The target is a cytoplasmic protein from Archaeoglobus, or possibly one domain of it: MGEKFAIFLFTDEEMCMVHAFLYVKELNEKGIEAKLILEGKATAVPKLYADGKGLVGKWYSVAKENGWIDCTCKACSAVTGSLEAAEKEGLRICSDLNGHVSMEKYVSQGYRIIVL

The starting design is a 66-residue minibinder: QKIDFNGSKEERIEAMNMMISMMAEFYSHLSKKQLYEKYKKFAKDYFPEEHQETFLSLAKEYLARQ

Predicted structure:
């Protein structure tokens, strides 16, 4: 049975963000379905790193361009001032439950949850 | 780009309080007065009109406890 993962990234600690992008990259390249969900302070990434600069910007751009970012949280993106940037970057914006992403949505589809 | 509130009243209040706390953390460098101006603009920009007063009331209660 093939496991699949939904990775919820909450933190804006740079090394944590970089590893989240690298994990989703590794898993997908090895044929293990993995999706990244931007939450909390990490919803600022499309605003701060759209230019692809720096270590975070590089790996964010790779994850975005390969379609590994499943969505970003609408309410959190509004809080971090990143909603317009997320739209410009072509990211799906999820508002499943009062502006937030439903974790149950992924659990019901058989995803294992990783929270960073 | 209005937030769609589709939960129970209790779930809506919890989501609002969560947003209030997240904004306080994200803008931790601002004074309470400056933060309240952020709450007003946030409500105007992202909340359906019928929920804006509730949000601002919760924000005032939060700031009074800090």
């Amino acid at each position: 049975m093939g496991e699949k993962f939904a990775i919820f990234l909450f933190t804006d600690e740079e090394m944590c963000m970089v590893h989240a992008f690298l994990y989703v990259k590794e898993l997908n390249e090895k044929g293990i379905e993995a999706k990244l969900i931007l939450e909390g302070k990490a919803t600022a990434v499309p605003k701060l790193y759209a230019d692809g600069k720096g270590l975070v910007g590089k790996w964010y751009s790779v994850a975005k361009e390969n379609g590994w970012i499943d969505c970003t949280c609408k309410a959190c993106s509004a809080v971090t001032g990143s909603l317009e940037a997320a739209e410009k970057e072509g990211l799906r914006i999820c508002s499943d439950l009062n502006g937030h992403v439903s974790m149950e949505k992924y659990v019901s589809q058989g995803y294992r949850i990783i929270v960073l | 780009q209005k937030i769609d509130f589709n939960g129970s009243k209790e779930e809506r209040i919890e989501a609002m309080n969560m947003m209030i706390s997240m904004m306080a953390e994200f803008y931790s460098h601002l004074s309470k007065k400056q933060l309240y101006e952020k709450y007003k603009k946030f409500a105007k920009d992202y909340f359906p009109e019928e929920h804006q007063e509730t949000f601002l009331s919760l924000a005032k209660e939060y700031l009074a406890r800090q």

The site combines a helical patch of the target, including A75, C76, A78, V79, T80 and L83, with a loop around N98. The binder starts with M19, M22, M23 and F26 of its first helix and F42 and Y46 of its second against the patch, while its N-terminal loop runs past target E87, K74 and N98.

All structures and outcomes here are computed, and none is measured. Each step mutates the parent sequence, the best design so far, and is compared with it.

## Step 1: Positions 6, 12 and 42

Should I expect N6→S/R12→Q/F42→V to boost binding?

Result: Yes, a boost is predicted, and all three mutations are kept. Binder S6 retains a backbone hydrogen bond to target N98 but lacks the asparagine's bonds to the D96 and N98 backbone. Q12 has no steady contact, and V42 only grazes target A78, where phenylalanine covered A78 and V79.

Elsewhere, binder Q1 and I3 gain contact with target K74, and M19 with V79, while G7 loses its bond to N98. The new packing may outweigh the losses, but no single mutation can be credited.

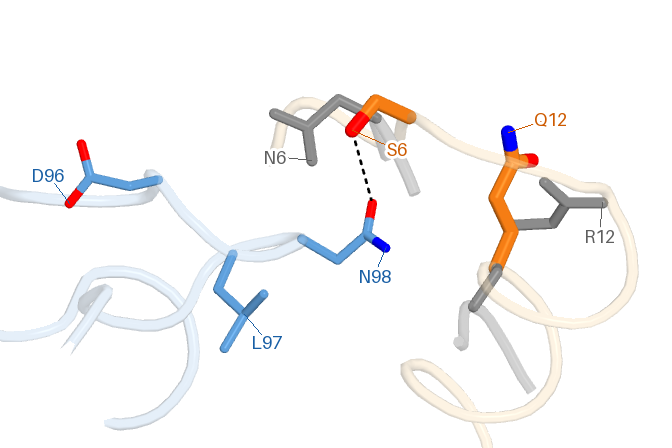
N6→S and R12→Q near target D96, L97 and N98, with old side chains gray, new ones orange and target residues blue. Each close-up shows one of several predicted models, with close polar atoms joined by dashes; the text goes by what most predictions agree on, which may be fewer bonds.

## Step 2: Position 2

True or false: the K2→N variant is predicted to outperform the parent sequence.

Result: False, the two roughly tie, and K2 stays. Either residue bonds to target K74 through the binder's backbone, which probably explains why the swap matters little.

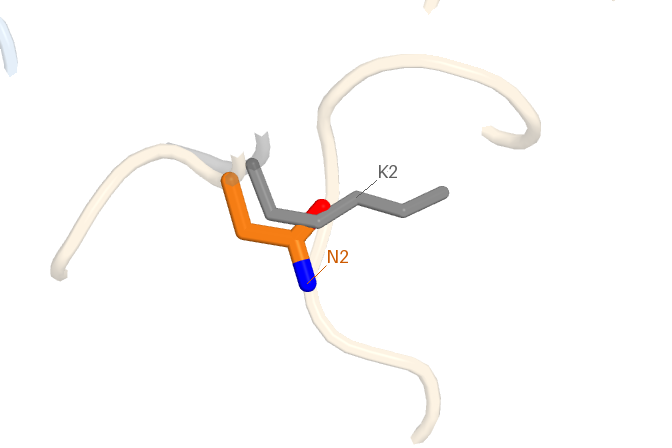
K2→N, with no target residue near enough to draw.

## Step 3: Position 19

Does M19→I improve predicted binding, or is it a liability?

Result: Neither; it's neutral, and M19 stays. Both side chains rest against target A75 and V79, so this nonpolar spot seems to accept a branched residue as readily as a flexible one.

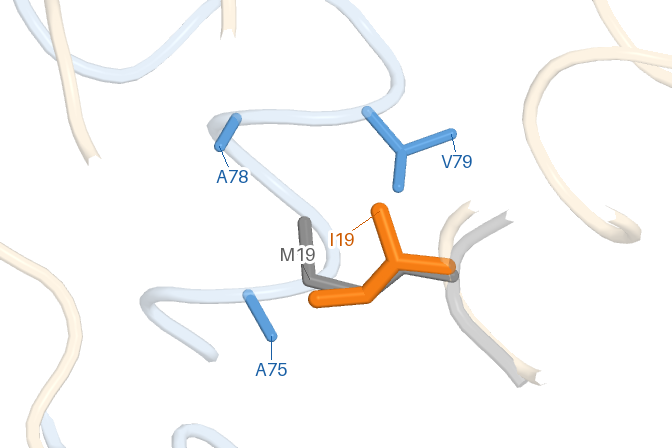
M19→I beside target A75, A78 and V79.

## Step 4: Position 47

Would F47→I be a step backward for this binder?

Result: No, it is a predicted step forward, and I47 is kept. Neither residue at this loop position makes steady contact with the target. Binder I3 picks up packing against target A75, but the contacts offer no direct explanation for the gain.

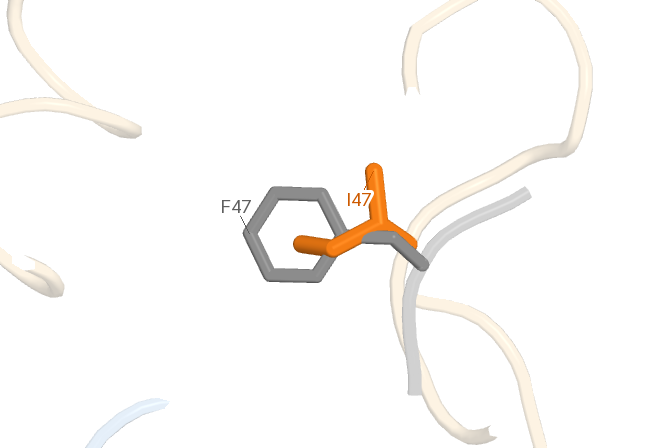
F47→I, with no target residue within drawing range.

## Step 5: Positions 2, 5 and 27

Should I expect K2→R/F5→L/Y27→I to strengthen binding?

Result: No, expect a steep decline; the parent sequence stands. The variant cannot be placed reliably on the target, so its contacts are unknown. In the parent, binder K2 bonds to target K74, F5 brushes N98, and Y27 hydrogen-bonds to the V79 backbone. An isoleucine side chain cannot make that last bond, which is one possible cause.

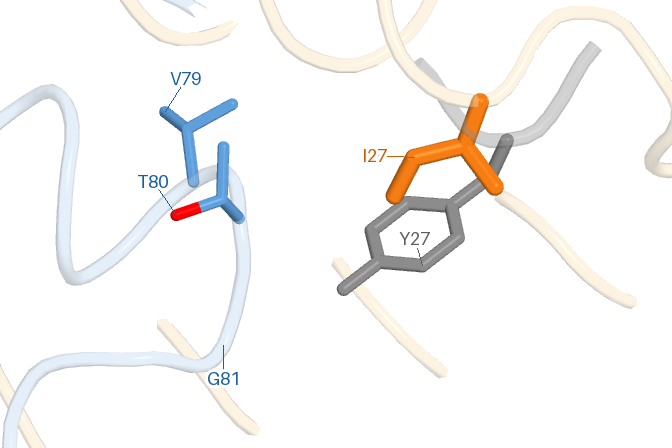
Y27→I near target V79, T80 and G81.

## Step 6: Positions 23, 25 and 26

True or false: M23→F/E25→W/F26→N would beat the parent sequence in modelled binding.

Result: False, it falls far short and is dropped. Binder F23 still meets target V79, but W25 finds no steady partner, and N26 lies against V79 instead of K41 and T80. Binder M18, M19 and M22 also lose contact with target H100, V79 and C76, respectively. Together, the mutations appear to disturb how the first helix sits.

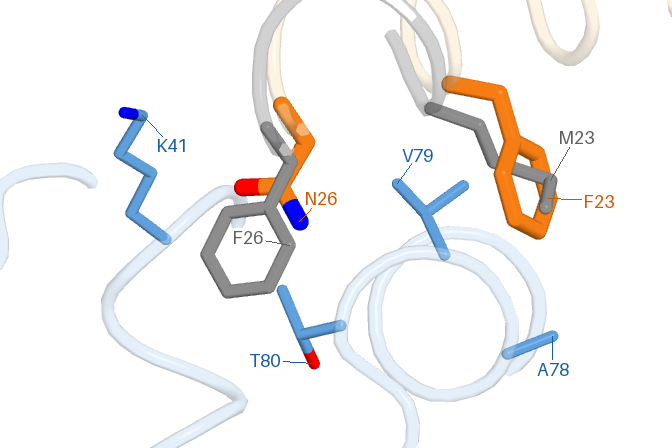
F26→N and M23→F with target K41, A78, V79 and T80.

## Step 7: Position 15

Is A15→I a help to predicted binding, or a liability?

Result: It's a serious liability, and A15 stays. Isoleucine still touches target N98, and binder S6 gains a hydrogen bond to N98 and E25 a salt bridge to K41. However, binder M22 leaves target H100, and Y27 loses its bond to the V79 backbone. A bulky, branched residue this close to the target loop may push the helix out of position.

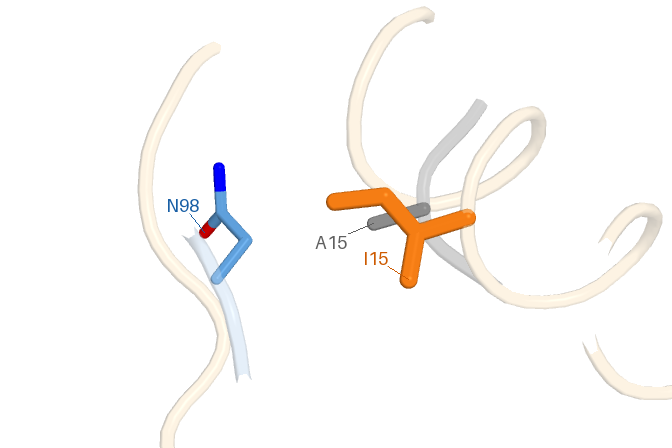
A15→I next to target N98.

## Step 8: Positions 6, 22 and 26

Would S6→N/M22→F/F26→Y set this binder back?

Result: No, predicted binding improves, and the variant becomes the parent sequence. Binder F22 keeps methionine's contacts with target C76 and V79, gives up H100, and adds G40, K41 and T80. N6 retains the backbone bond to N98, and Y26 still lies against K41 and T80.

Binder Q1 also gains packing with target L83, G7 a backbone bond to N98, and E25 a salt bridge to K41. The broad ring of F22 plausibly fills the site better, though its effect is not isolated.

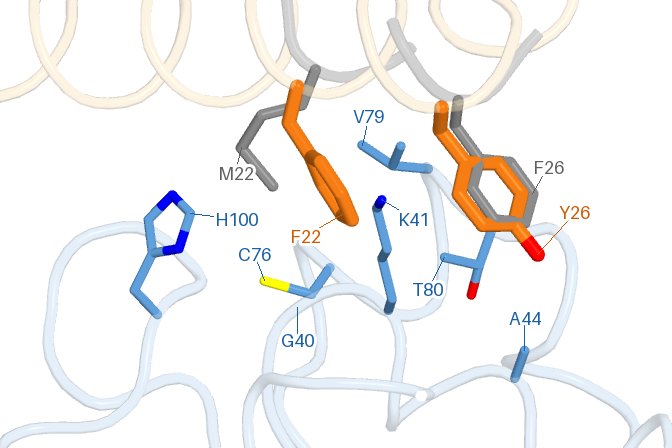
M22→F and F26→Y among target G40, K41, A44, C76, V79, T80 and H100.

## Step 9: Positions 15, 19 and 46

Should I expect a binding boost from A15→S/M19→I/Y46→M?

Result: No, a large drop is predicted, and none is kept. Binder S15 bonds to the target's N98 backbone, but I19 only skims V79 and no longer covers A75. M46 meets target K74, A78 and L83 without tyrosine's hydrogen bond to E84. Binder Q1 also lets go of target L83 and E87, and G7 of N98, so the damage may have several sources.

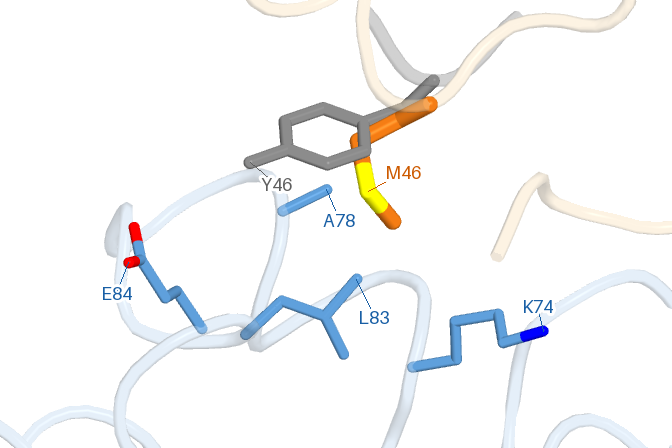
Y46→M with target K74, A78, L83 and E84.

## Step 10: Positions 4, 18 and 26

True or false: D4→S/M18→F/Y26→R is expected to bind better than the parent sequence.

Result: False, it is predicted to do much worse and is discarded. Binder position 4 remains a glancing contact, and F18 meets target H100 as methionine does. R26 keeps target T80 but loses K41. Trading an aromatic ring for a positive charge beside that lysine is a plausible cause.

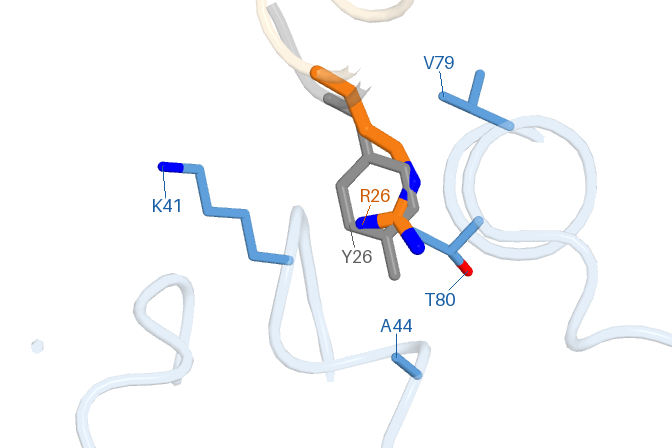
Y26→R near target K41, A44, V79 and T80.

## Step 11: Position 18

Does M18→F alone improve modelled binding, or harm it?

Result: Neither; it's about neutral, so M18 stays. Both residues lie against target H100. This suggests that the loss in step 10 comes from Y26→R, D4→S or the combination of mutations.

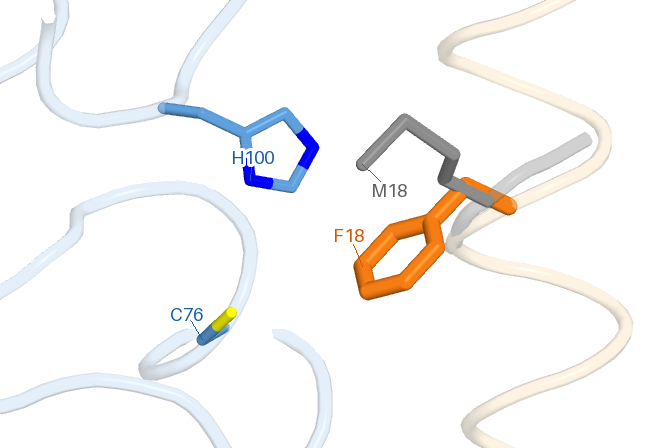
M18→F beside target C76 and H100.

## Step 12: Positions 7, 26 and 46

Would G7→P/Y26→F/Y46→R be a step backward?

Result: Yes, predicted binding worsens sharply, and the parent sequence stands. No dependable bound arrangement emerges, so only the parent's contacts offer clues. Proline restricts the backbone and lacks an amide hydrogen, which could disrupt binder G7's bond to target N98. Arginine may also be a poor substitute for Y46 against the target's nonpolar A78 and L83.

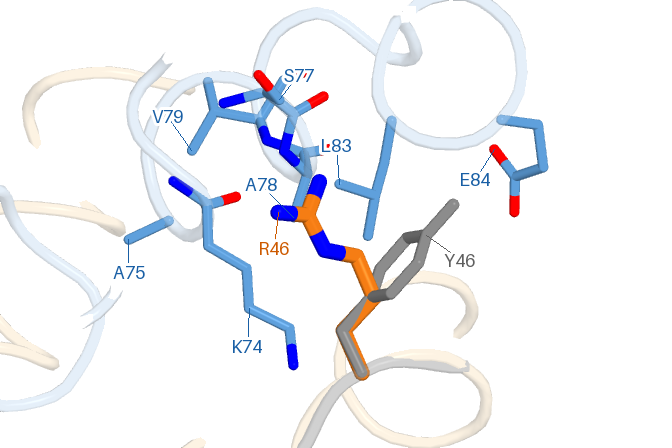
Y46→R, with the variant laid onto the parent's pose, near target K74, A78, L83 and E84.

## Step 13: Position 23

Should I expect M23→A to boost binding?

Result: Yes, a gain is predicted, and A23 is kept. Alanine still reaches target V79, while binder Y27 gains packing against V79 and A15 against N98. The smaller side chain may let the helix settle more snugly.

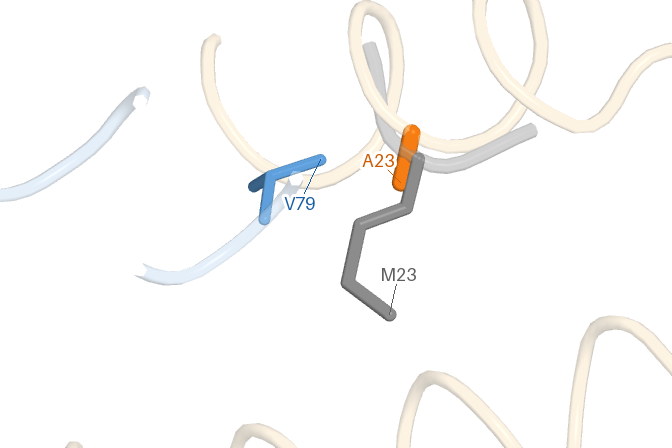
M23→A next to target V79.

## Step 14: Positions 7, 25 and 46

True or false: G7→N/E25→Q/Y46→D would outperform the parent sequence in computed binding.

Result: False, it underperforms by a wide margin and is dropped. Binder N7 touches target N98 without glycine's backbone bond, and uncharged Q25 loses the salt bridge to K41. D46 keeps only target A78, losing L83 and E84, and its negative charge may repel E84. A new backbone bond from binder Q1 to target K74 apparently cannot compensate.

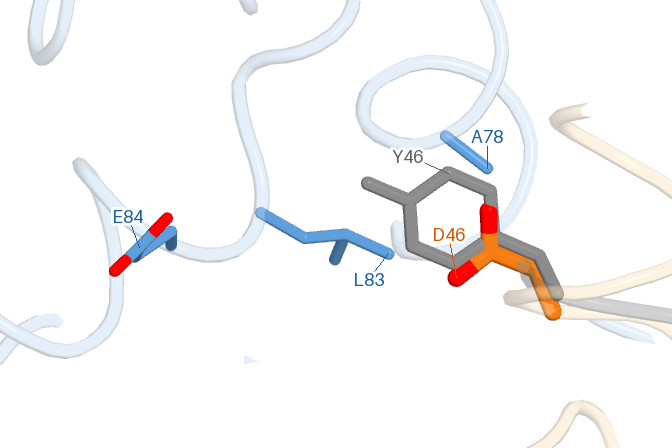
Y46→D with target A78, L83 and E84.

## Step 15: Positions 1, 5 and 46

Does Q1→R/F5→L/Y46→L improve predicted binding, or is it a liability?

Result: It's a major liability, and the parent sequence stays. Binder R1 trades target L83 and E87 for a backbone bond to K74, while L5 still meets N98. L46 contacts K74, A75 and A78 but loses L83 and E84. Binder I3 shifts from target A75 to G99, G7 loses its N98 bond, and M19 loses V79. Releasing the target's L83–E87 stretch may account for part of the decline.

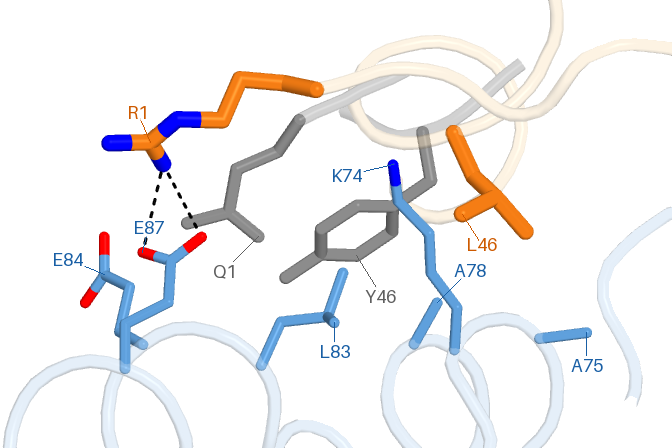
Y46→L and Q1→R among target K74, A75, A78, L83, E84 and E87.

## Step 16: Positions 5, 22 and 27

Would F5→H/F22→M/Y27→R move this binder backward?

Result: Yes, modelled binding is far worse, and the variant is set aside. Its placement is too uncertain to read contacts from. The mutations replace binder F5 against target N98, F22 across the middle of the site, and Y27 at V79. Lost aromatic packing is a reasonable guess, although earlier parents dock with M22, so that mutation alone is an unlikely explanation.

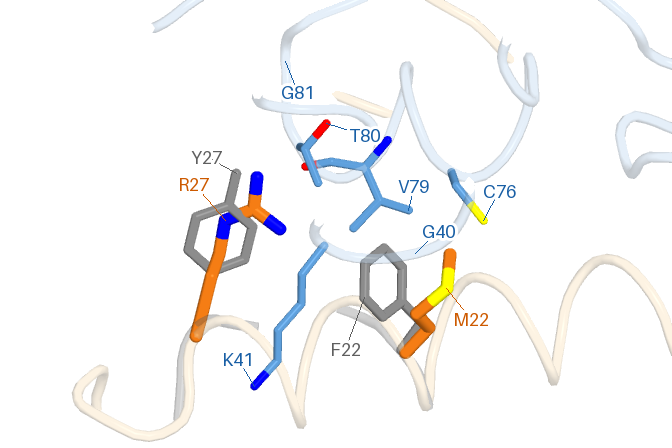
F22→M and Y27→R, with the variant laid onto the parent's pose, near target G40, K41, C76, V79, T80 and G81.

## What does this target want?

The best design comes from step 13 and is predicted to bind far better than the start. It carries R12→Q/M22→F/M23→A/F26→Y/F42→V/F47→I, with position 6 back to asparagine: QKIDFNGSKEEQIEAMNMMISFAAEYYSHLSKKQLYEKYKKVAKDYIPEEHQETFLSLAKEYLARQ

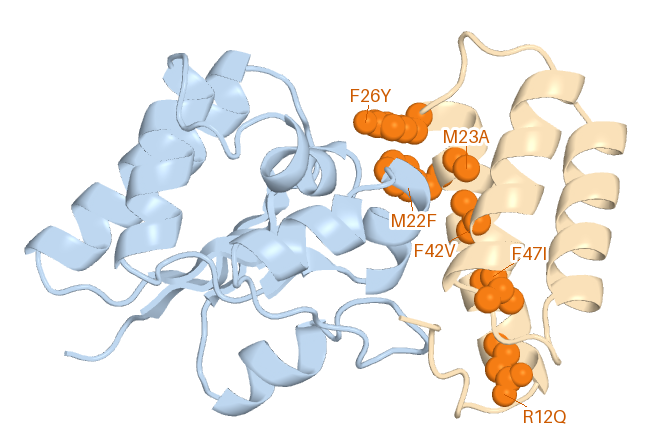
The final complex, with the target pale blue, the binder pale orange and side chains that differ from the start as orange spheres.

The predictions favor a first helix that mixes large and small side chains around target V79. Aromatic binder residues F22 and Y26 cover target K41 and T80, with F22 also reaching C76 and V79, and Y27 bonds to the V79 backbone. Alanine is favored over isoleucine at binder position 15 and over methionine at 23. Positions 18 and 19 each tolerate the other hydrophobic residue tried.

Around this core, the favored design pairs binder E25 with target K41, and Q1 with E87, while the backbone of binder residues 2, 6 and 7 bonds to target K74 and N98. Binder Y46 offers both a ring for target A78 and L83 and a hydroxyl for E84.

The predictions argue against bulk at binder position 15. They also disfavor every variant that replaces F5, G7, Y27 or Y46, or puts a nonaromatic residue at 26, though each of those mutations comes with others, so its individual cost is uncertain.